Client: The target is a RidA family protein from Enterococcus: MKPFSSYRILGDSVHVSGQLPMNSKGEVDNTLSVYEQVIAELRQIEAVATELSVGKNQIIKTNVFITDLEKLSEVNKAYLDFFPEIRPARSAFGVTSLVGNVAVEIDAIIDLKKVKEES

The starting antibody Fv, with heavy (H:) and light (L:) chains each numbered sequentially, is: VH: EVQLQESGPGLVQPSQSLSITCTVSGFSLTRYGIHWVRQSPGKGLEWLGVIYGDGRKYYNAAFISRLSISKDNSKSQVFFKMNSLQTNDTAIYFCVRVNYWTEAFAYWGQGTLVTVSA VL: DVLMTQTPLSLPVSLGDQASISCRSSQTKAEIFGPFYVEWYLQKPGQSPKLLIYKNKFRASGVPDRFSGSGSGTDFTLKISRVEAADLGVYYCFQNQFYPYTFGGGTKLEIK

Computed backbone of the complex, before any changes:
């Protein structure tokens, strides 16, 4: 039983709990590189968006919590690869440690409101 | 209305270079990337590469030594260049844009046939 | 590279039949990176491919509900509940989550 929700909805805004890098069995994998951890977590956030019938371009904000800010370049590479067109607003923070001894945790806000396509 | 149209040479001799221009309308090249896909009898559909709105490029490793993609945002044109063509490069070449919502390849040009023959 | 293997290569049918086309991915890292998504396209002679299904199961706009997609992990299926003449052509599965993006080899849906 988790002591928090996977996400909560306020109006058209979805507030997604911090993601840890999970394998297909739902187990945390802290052996992944920083790049791989970021990709796994962004795909998990995308899966939430997909469940709610929106896509990656509706992920409007993320916070990145990282234990080693010197590896921020790996985070940046993952973001450019995952969000090649529209990218979320982002804050990045150095932290002492993260659950499961992972290198990176990412939360998000997803916008459910369907507006005109950006030109 | 989103539109893409390829313009290419039709016939190219072996060892020569291929240049194709994709002219787009209804959207900005600073916002959307353009992917290149070809279709040949031997290999079917092959993704060749992409140039994104910010100018970043990704090439299929099988073609990276001879492929160059560039663009002119103000002219709404993307330029595809491939060197050292051989007969197995005969294919229909497409430029493609994703749909904003689905991110799938929803907008295709009509394609341009390129025949490589002596 | 992620190999997308389609079966069958040719699928002869009678009009009104159900058709089923399989796509299998060779990817080994999707187990770590969340759901693996495929798309399905139909290409008719002389035309560009047209999107049918995205993210495994969602129909693109204008696609009839006789088309359905399913599957997860490495195995994906496109089904057509009642084949019509307009459905004849070559079907491709496609992945765009790992560079280089890759298509399946195609399945030709044709009349017996």
């Amino acid at each position: 039983m988790k002591p928090f929700s996977s996400y909560r909805i306020l109006g058209d805004s979805v507030h997604v709990s911090g993601q840890l890098p999970m394998n297909s069995k739902g187990e945390v994998d802290n052996t992944l590189s920083v790049y791989e951890q970021v990709i796994a977590e962004l795909r998990q956030i995308e899966a939430v968006a997909t469940e709610l019938s929106v896509g990656k371009n509706q992920i409007i904000k993320t916070n990145v919590f990282i234990t080693d800010l010197e590896k921020l370049s790996e985070v940046n590479k993952a973001y450019l690869d995952f969000f090649p067109e529209i990218r979320p607003a982002r804050s990045a923070f150095g932290v002492t440690s993260l659950v499961g001894n992972v290198a990176v945790e990412i939360d998000a806000i997803i916008d459910l409101k369907k507006v005109k396509e950006e030109s | 209305e989103v539109q893409l149209q390829e313009s290419g040479p039709g016939l190219v001799q072996p060892s020569q270079s291929l240049s194709i221009t994709c002219t787009v309308s209804g959207f900005s090249l600073t916002r959307y990337g353009i992917h290149w896909v070809r279709q040949s009898p031997g290999k079917g559909l092959e993704w060749l590469g992409v140039i994104y709105g910010d100018g970043r490029k990704y090439y299929n490793a099988a073609f990276i030594s001879r492929l160059s993609i560039s663009k002119d945002n103000s002219k709404s044109q993307v330029f595809f260049k491939m060197n050292s063509l051989q007969t197995n490069d005969t294919a229909i070449y497409f430029c493609v844009r994703v749909n904003y919502w689905t991110e799938a390849f929803a907008y295709w040009g009509q394609g341009t046939l390129v025949t490589v023959s002596a | 590279d992620v190999l997308m293997t389609q079966t069958p290569l040719s699928l002869p049918v009678s009009l009104g039949d159900q058709a089923s086309i399989s796509c299998r991915s060779s990817q080994t890292k999707a187990e770590i990176f969340g759901p693996f998504y495929v798309e399905w396209y139909l290409q008719k002679p002389g035309q560009s491919p047209k999107l049918l299904i995205y993210k495994n199961k969602f129909r693109a706009s204008g696609v009839p509900d006789r088309f359905s997609g399913s599957g997860s992990g490495t195995d994906f299926t496109l089904k057509i509940s009642r084949v019509e003449a307009a459905d004849l052509g070559v079907y491709y599965c496609f992945q765009n989550q790992f560079y280089p993006y890759t298509f399946g080899g195609g399945t030709k849906l044709e009349i017996k």

Consultant: However plausible they seem, all the structures and binding effects here are computed rather than measured.

Client: Does the L:Phe33 to His variant, in CDR-L1, bind less well than the starting design?

Consultant: No, it is predicted to bind about as well. Phe rests against the target's Glu36 and Ile39, whereas His meets Asn23, Leu32 and Ala40 and hydrogen-bonds to Asp29. The two sets of contacts seem to balance, and the parent sequence stands.

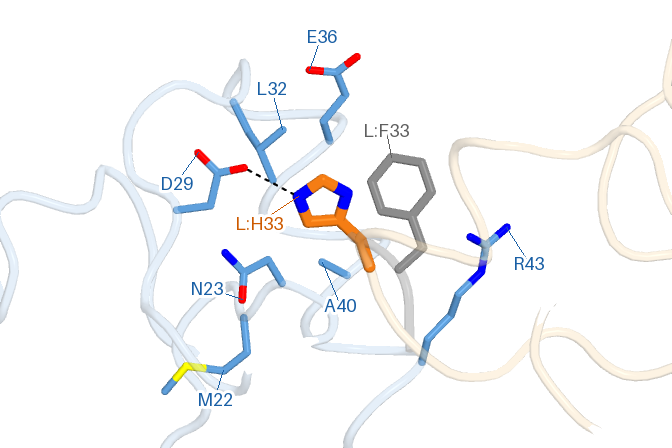
L:Phe33 to His near target Asp29 and Glu36, with the old side chain gray, the new one orange and target residues blue. Throughout, dashed lines are the polar contacts of just the one model drawn; the text counts only contacts that most of the models share.

Client: Which way does binding move with H:Arg56 to Lys, in CDR-H2?

Consultant: Sharply downward, in the prediction. Arg lies against the target's Leu80 and hydrogen-bonds to the backbone of Leu80 and Pro84. Lys loses those contacts yet remains near the like-charged Arg87. Arginine's branched tip, which can donate several hydrogen bonds, probably matters more than its charge.

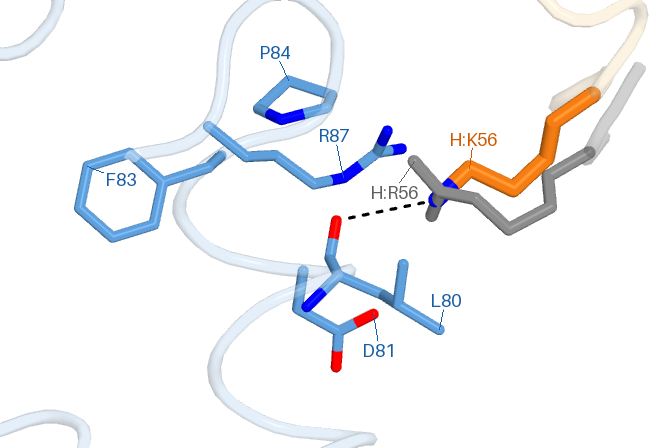
H:Arg56 to Lys, with target Leu80, Pro84 and Arg87.

Client: Would you class H:Asp54 to Tyr, in the same loop, as enhancing, reducing or neutral?

Consultant: Affinity-reducing, as modelled. Tyr touches the target's Arg87 but cannot replace Asp's salt bridge to it, and H:Arg31 loses its bridge to Glu118 too. New contacts elsewhere apparently fail to compensate.

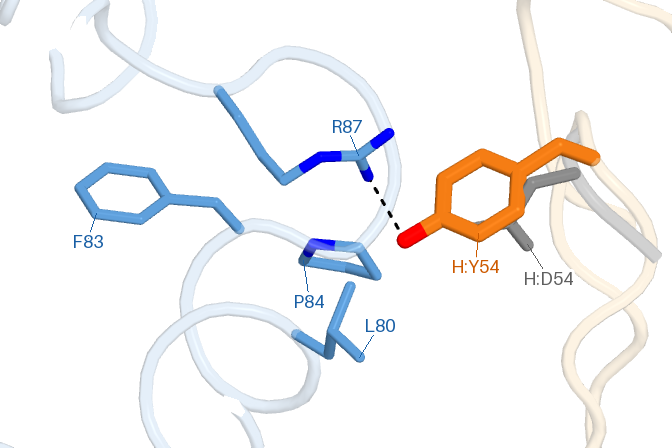
H:Asp54 to Tyr, with target Leu80 and Arg87.

Client: Is the effect of L:Phe58 to Asp, in CDR-L2, positive, negative or null?

Consultant: Strongly negative, by prediction. The ring covers Thr50 on a target helix, while Asp finds no stable partner. Although the heavy chain gains some contacts, a short, charged side chain seems a poor replacement for that nonpolar cover.

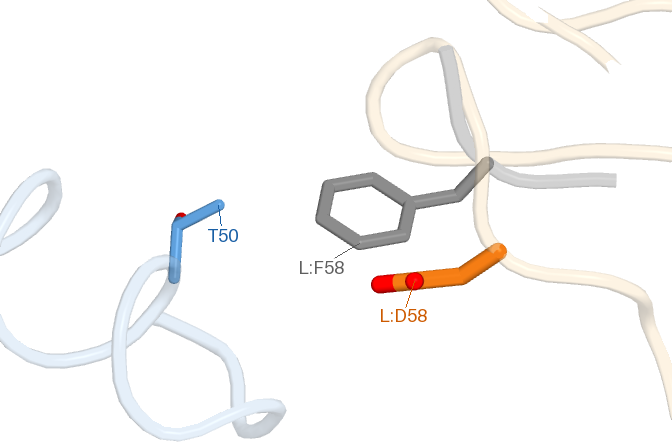
L:Phe58 to Asp, with target Thr50.

Client: Would L:Gln97 to Trp, in CDR-L3, hurt how the binder sticks?

Consultant: Yes, it's predicted to hurt. Both residues touch the target's Arg43, but the backbone hydrogen bond from this position disappears with Trp, as does the contact between L:Pro35 and target Ala47. The bulky ring may shift the neighboring loops.

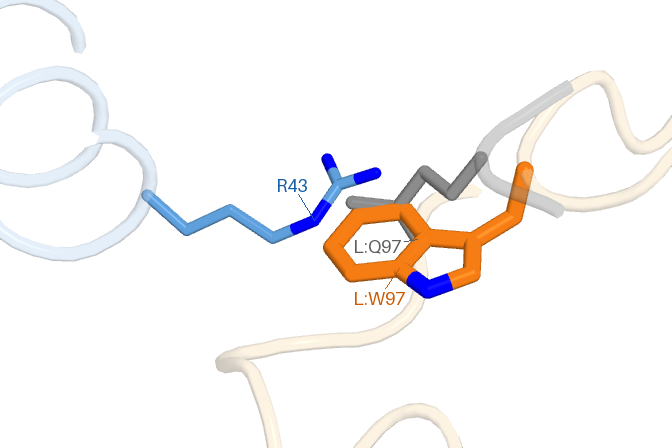
L:Gln97 to Trp, with target Arg43.

Client: Does the H:Trp101 to Gly variant, in CDR-H3, bind less well than the parent sequence?

Consultant: No, about equally well in the model. Trp leans on the target's Gln58, Lys114 and Val115, while Gly only grazes Gly55. However, H:Tyr100 picks up Val115 and H:Tyr107 hydrogen-bonds to Glu117, so neighbors may make up for the missing ring. The substitution is not kept.

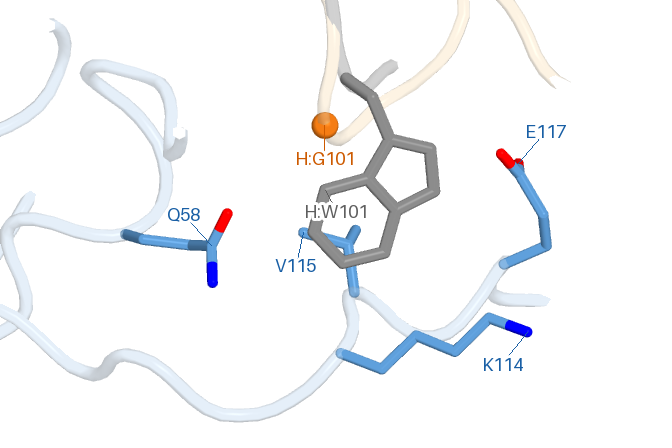
H:Trp101 to Gly, with target Gln58, Lys114 and Val115.

Client: In which direction does H:Arg56 to Met take binding?

Consultant: Steeply downward, as computed. No reliable bound arrangement emerges, so the new contacts can't be described. Met is long but cannot donate side-chain hydrogen bonds, which fits the idea that Arg's bonds to the target backbone matter.

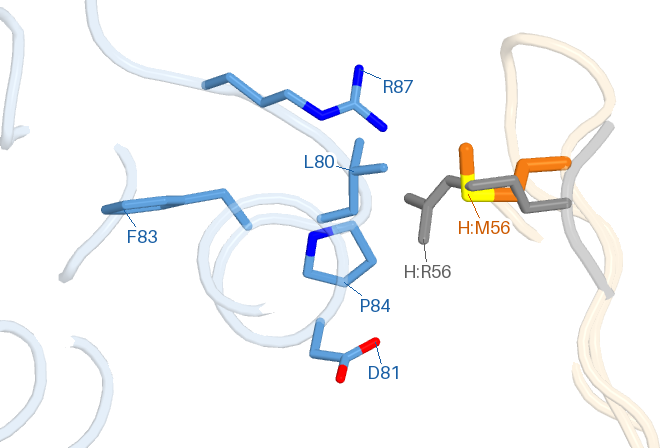
H:Arg56 to Met, with target Leu80, Pro84 and Arg87.

Client: How would you classify H:Tyr100 to Trp, in CDR-H3?

Consultant: As affinity-enhancing, by prediction. Trp preserves the backbone hydrogen bond to the target's Asn57 and the contacts with Asn57, Ile86 and Glu117, and it also reaches Glu118. That broader coverage may help. This design becomes the parent sequence.

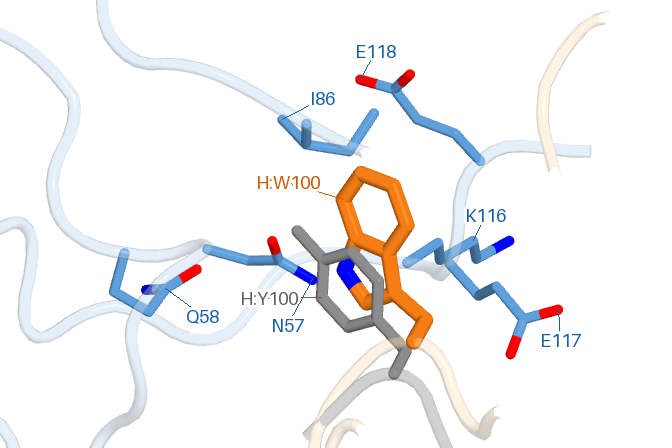
H:Tyr100 to Trp, with target Asn57, Ile86, Glu117 and Glu118.

Client: From there, is H:Trp100 to Leu positive, negative or null?

Consultant: Positive, in the model. Leu gives up side-chain contact with the target's Asn57 and Glu118, retains Ile86 and Glu117, and adds Glu85. Its backbone now hydrogen-bonds to Glu117 as well as Asn57. Since both Trp and Leu improve on Tyr, fit seems more important than size. Leu is carried forward.

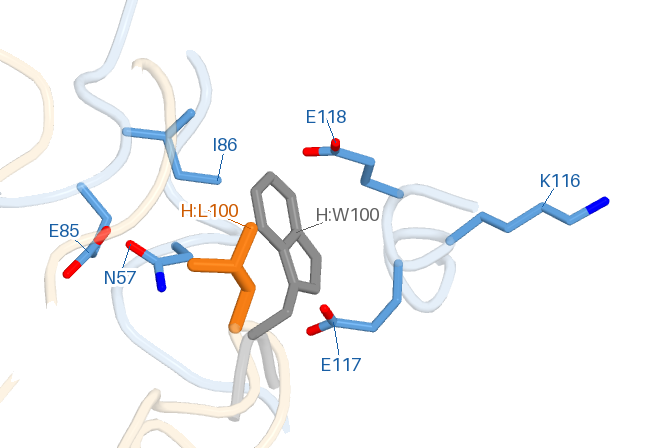
H:Trp100 to Leu, with target Asn57, Glu85, Ile86 and Glu117.

Client: Would L:Tyr37 to Asn, in CDR-L1, hurt binding?

Consultant: Yes, it's expected to. Tyr both touches and hydrogen-bonds to the target's Thr50. Asn, probably too short, makes no lasting contact, and L:Lys55 also loses its hydrogen bond to Thr50.

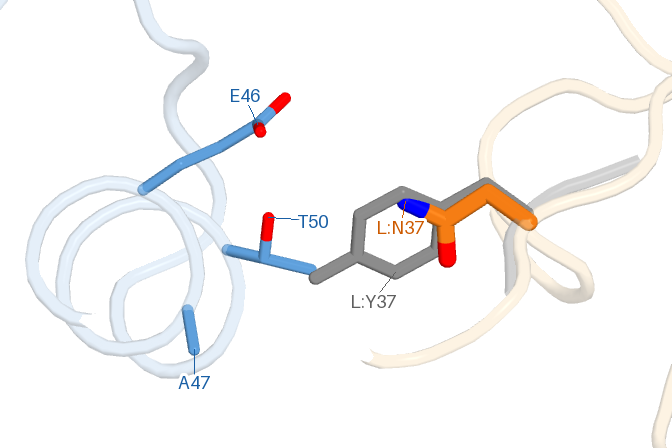
L:Tyr37 to Asn, with target Glu46 and Thr50.

Client: Does the H:Asp54 to Met variant bind less well than the parent sequence?

Consultant: No, predicted binding is much the same. In this parent, Asp only brushes the target's Leu80 and Arg87, and Met just skims Arg87. Unlike in the Tyr design, there is no salt bridge to lose, which may explain the difference. Asp stays.

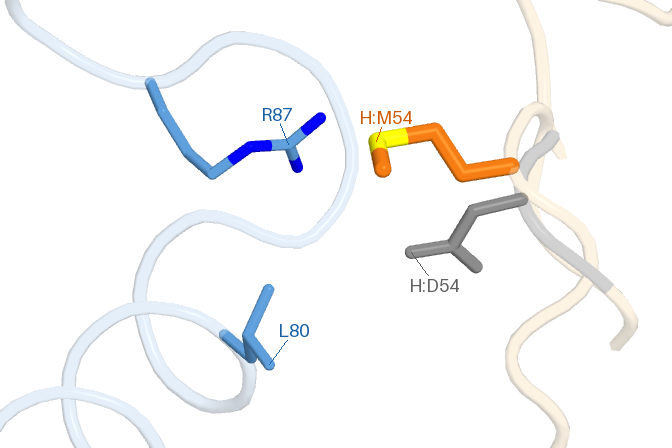
H:Asp54 to Met, with target Leu80 and Arg87.

Client: Which way does H:Tyr52 to Trp, in CDR-H2, shift binding?

Consultant: Neither way appreciably, according to the prediction. Each ring sits against the target's Pro84 and Glu85, and the larger one finds no additional partner. Either aromatic seems adequate, and Tyr remains.

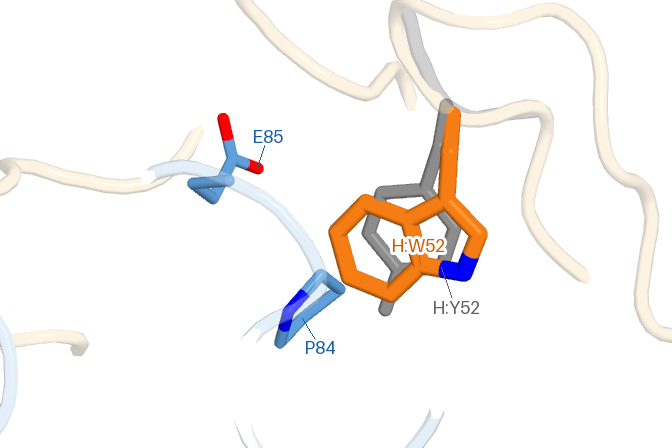
H:Tyr52 to Trp, with target Pro84 and Glu85.

Client: Is L:Lys55 to Ile, in CDR-L2, enhancing, reducing or neutral?

Consultant: Strongly affinity-reducing, as modelled. Ile still touches the target's Thr50 but loses Lys's hydrogen bond to it and the salt bridge to Glu46. H:Glu103 rearranges to pair with target Lys56, apparently without making up the loss.

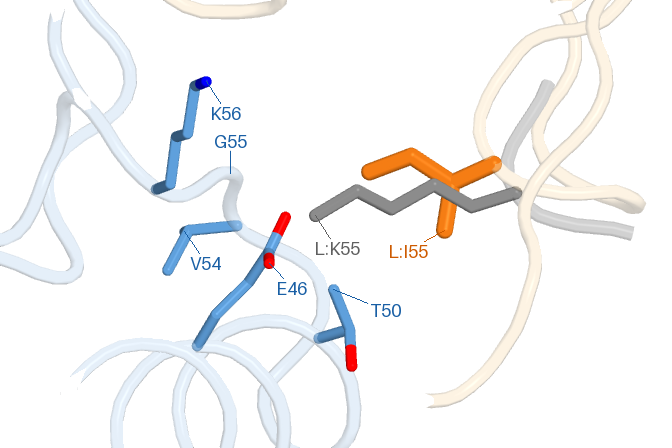
L:Lys55 to Ile, with target Glu46, Thr50 and Lys56.

Client: Is H:Trp101 to Asn positive, negative or null?

Consultant: The predicted effect is positive. In this parent, Trp contacts the target's Gln58 and Lys114. Asn keeps Lys114, trades Gln58 for Val115 and hydrogen-bonds to Val115's backbone. H:Arg31 and H:Arg97 gain bonds to the backbone of target Lys116 and Glu118 respectively, and H:Asp54 regains its bridge to Arg87. Gly showed little need for bulk here, and Asn's polar amide may supply what Gly cannot. This substitution is kept.

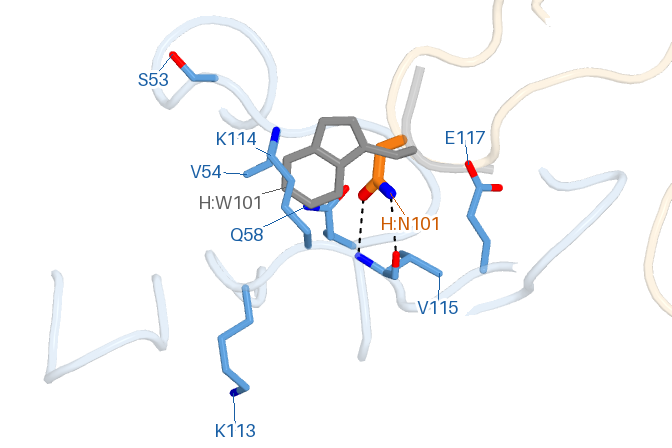
H:Trp101 to Asn, with target Gln58, Lys114 and Val115.

Client: Which design is best overall?

Consultant: The one combining H:Tyr100 to Leu with H:Trp101 to Asn. It has a confidently modelled interface and is predicted to bind far better than the start: VH: EVQLQESGPGLVQPSQSLSITCTVSGFSLTRYGIHWVRQSPGKGLEWLGVIYGDGRKYYNAAFISRLSISKDNSKSQVFFKMNSLQTNDTAIYFCVRVNLNTEAFAYWGQGTLVTVSA VL: DVLMTQTPLSLPVSLGDQASISCRSSQTKAEIFGPFYVEWYLQKPGQSPKLLIYKNKFRASGVPDRFSGSGSGTDFTLKISRVEAADLGVYYCFQNQFYPYTFGGGTKLEIK

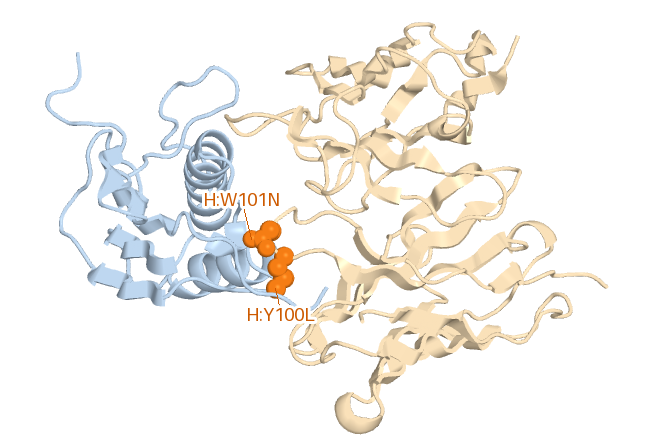
The final complex, with the target pale blue, the binder pale orange and the changed side chains as orange spheres.

Client: What does this target want from a binder?

Consultant: The predictions favor Arg at H:56, donating hydrogen bonds to the target backbone around Leu80. At the target's Glu46 and Thr50, they favor a positive Lys at L:55, flanked by the aromatic rings of L:Tyr37 and L:Phe58. Along the target's C-terminal tail, they favor a compact nonpolar Leu at H:100, its backbone bonded to Asn57 and Glu117, and a small polar Asn at H:101 bonded to Val115. H:Arg31 and H:Arg97 complement the tail's acidic Glu118 and Glu117, though neither is varied here.

There appears to be latitude for His at L:33, Trp at H:52 and Met at H:54, although Asp54 offers a salt bridge to target Arg87. The predictions argue against large rings at H:54 or L:97, short polar replacements for the aromatics around Thr50, and above all against giving up H:Arg56, L:Lys55 or L:Phe58.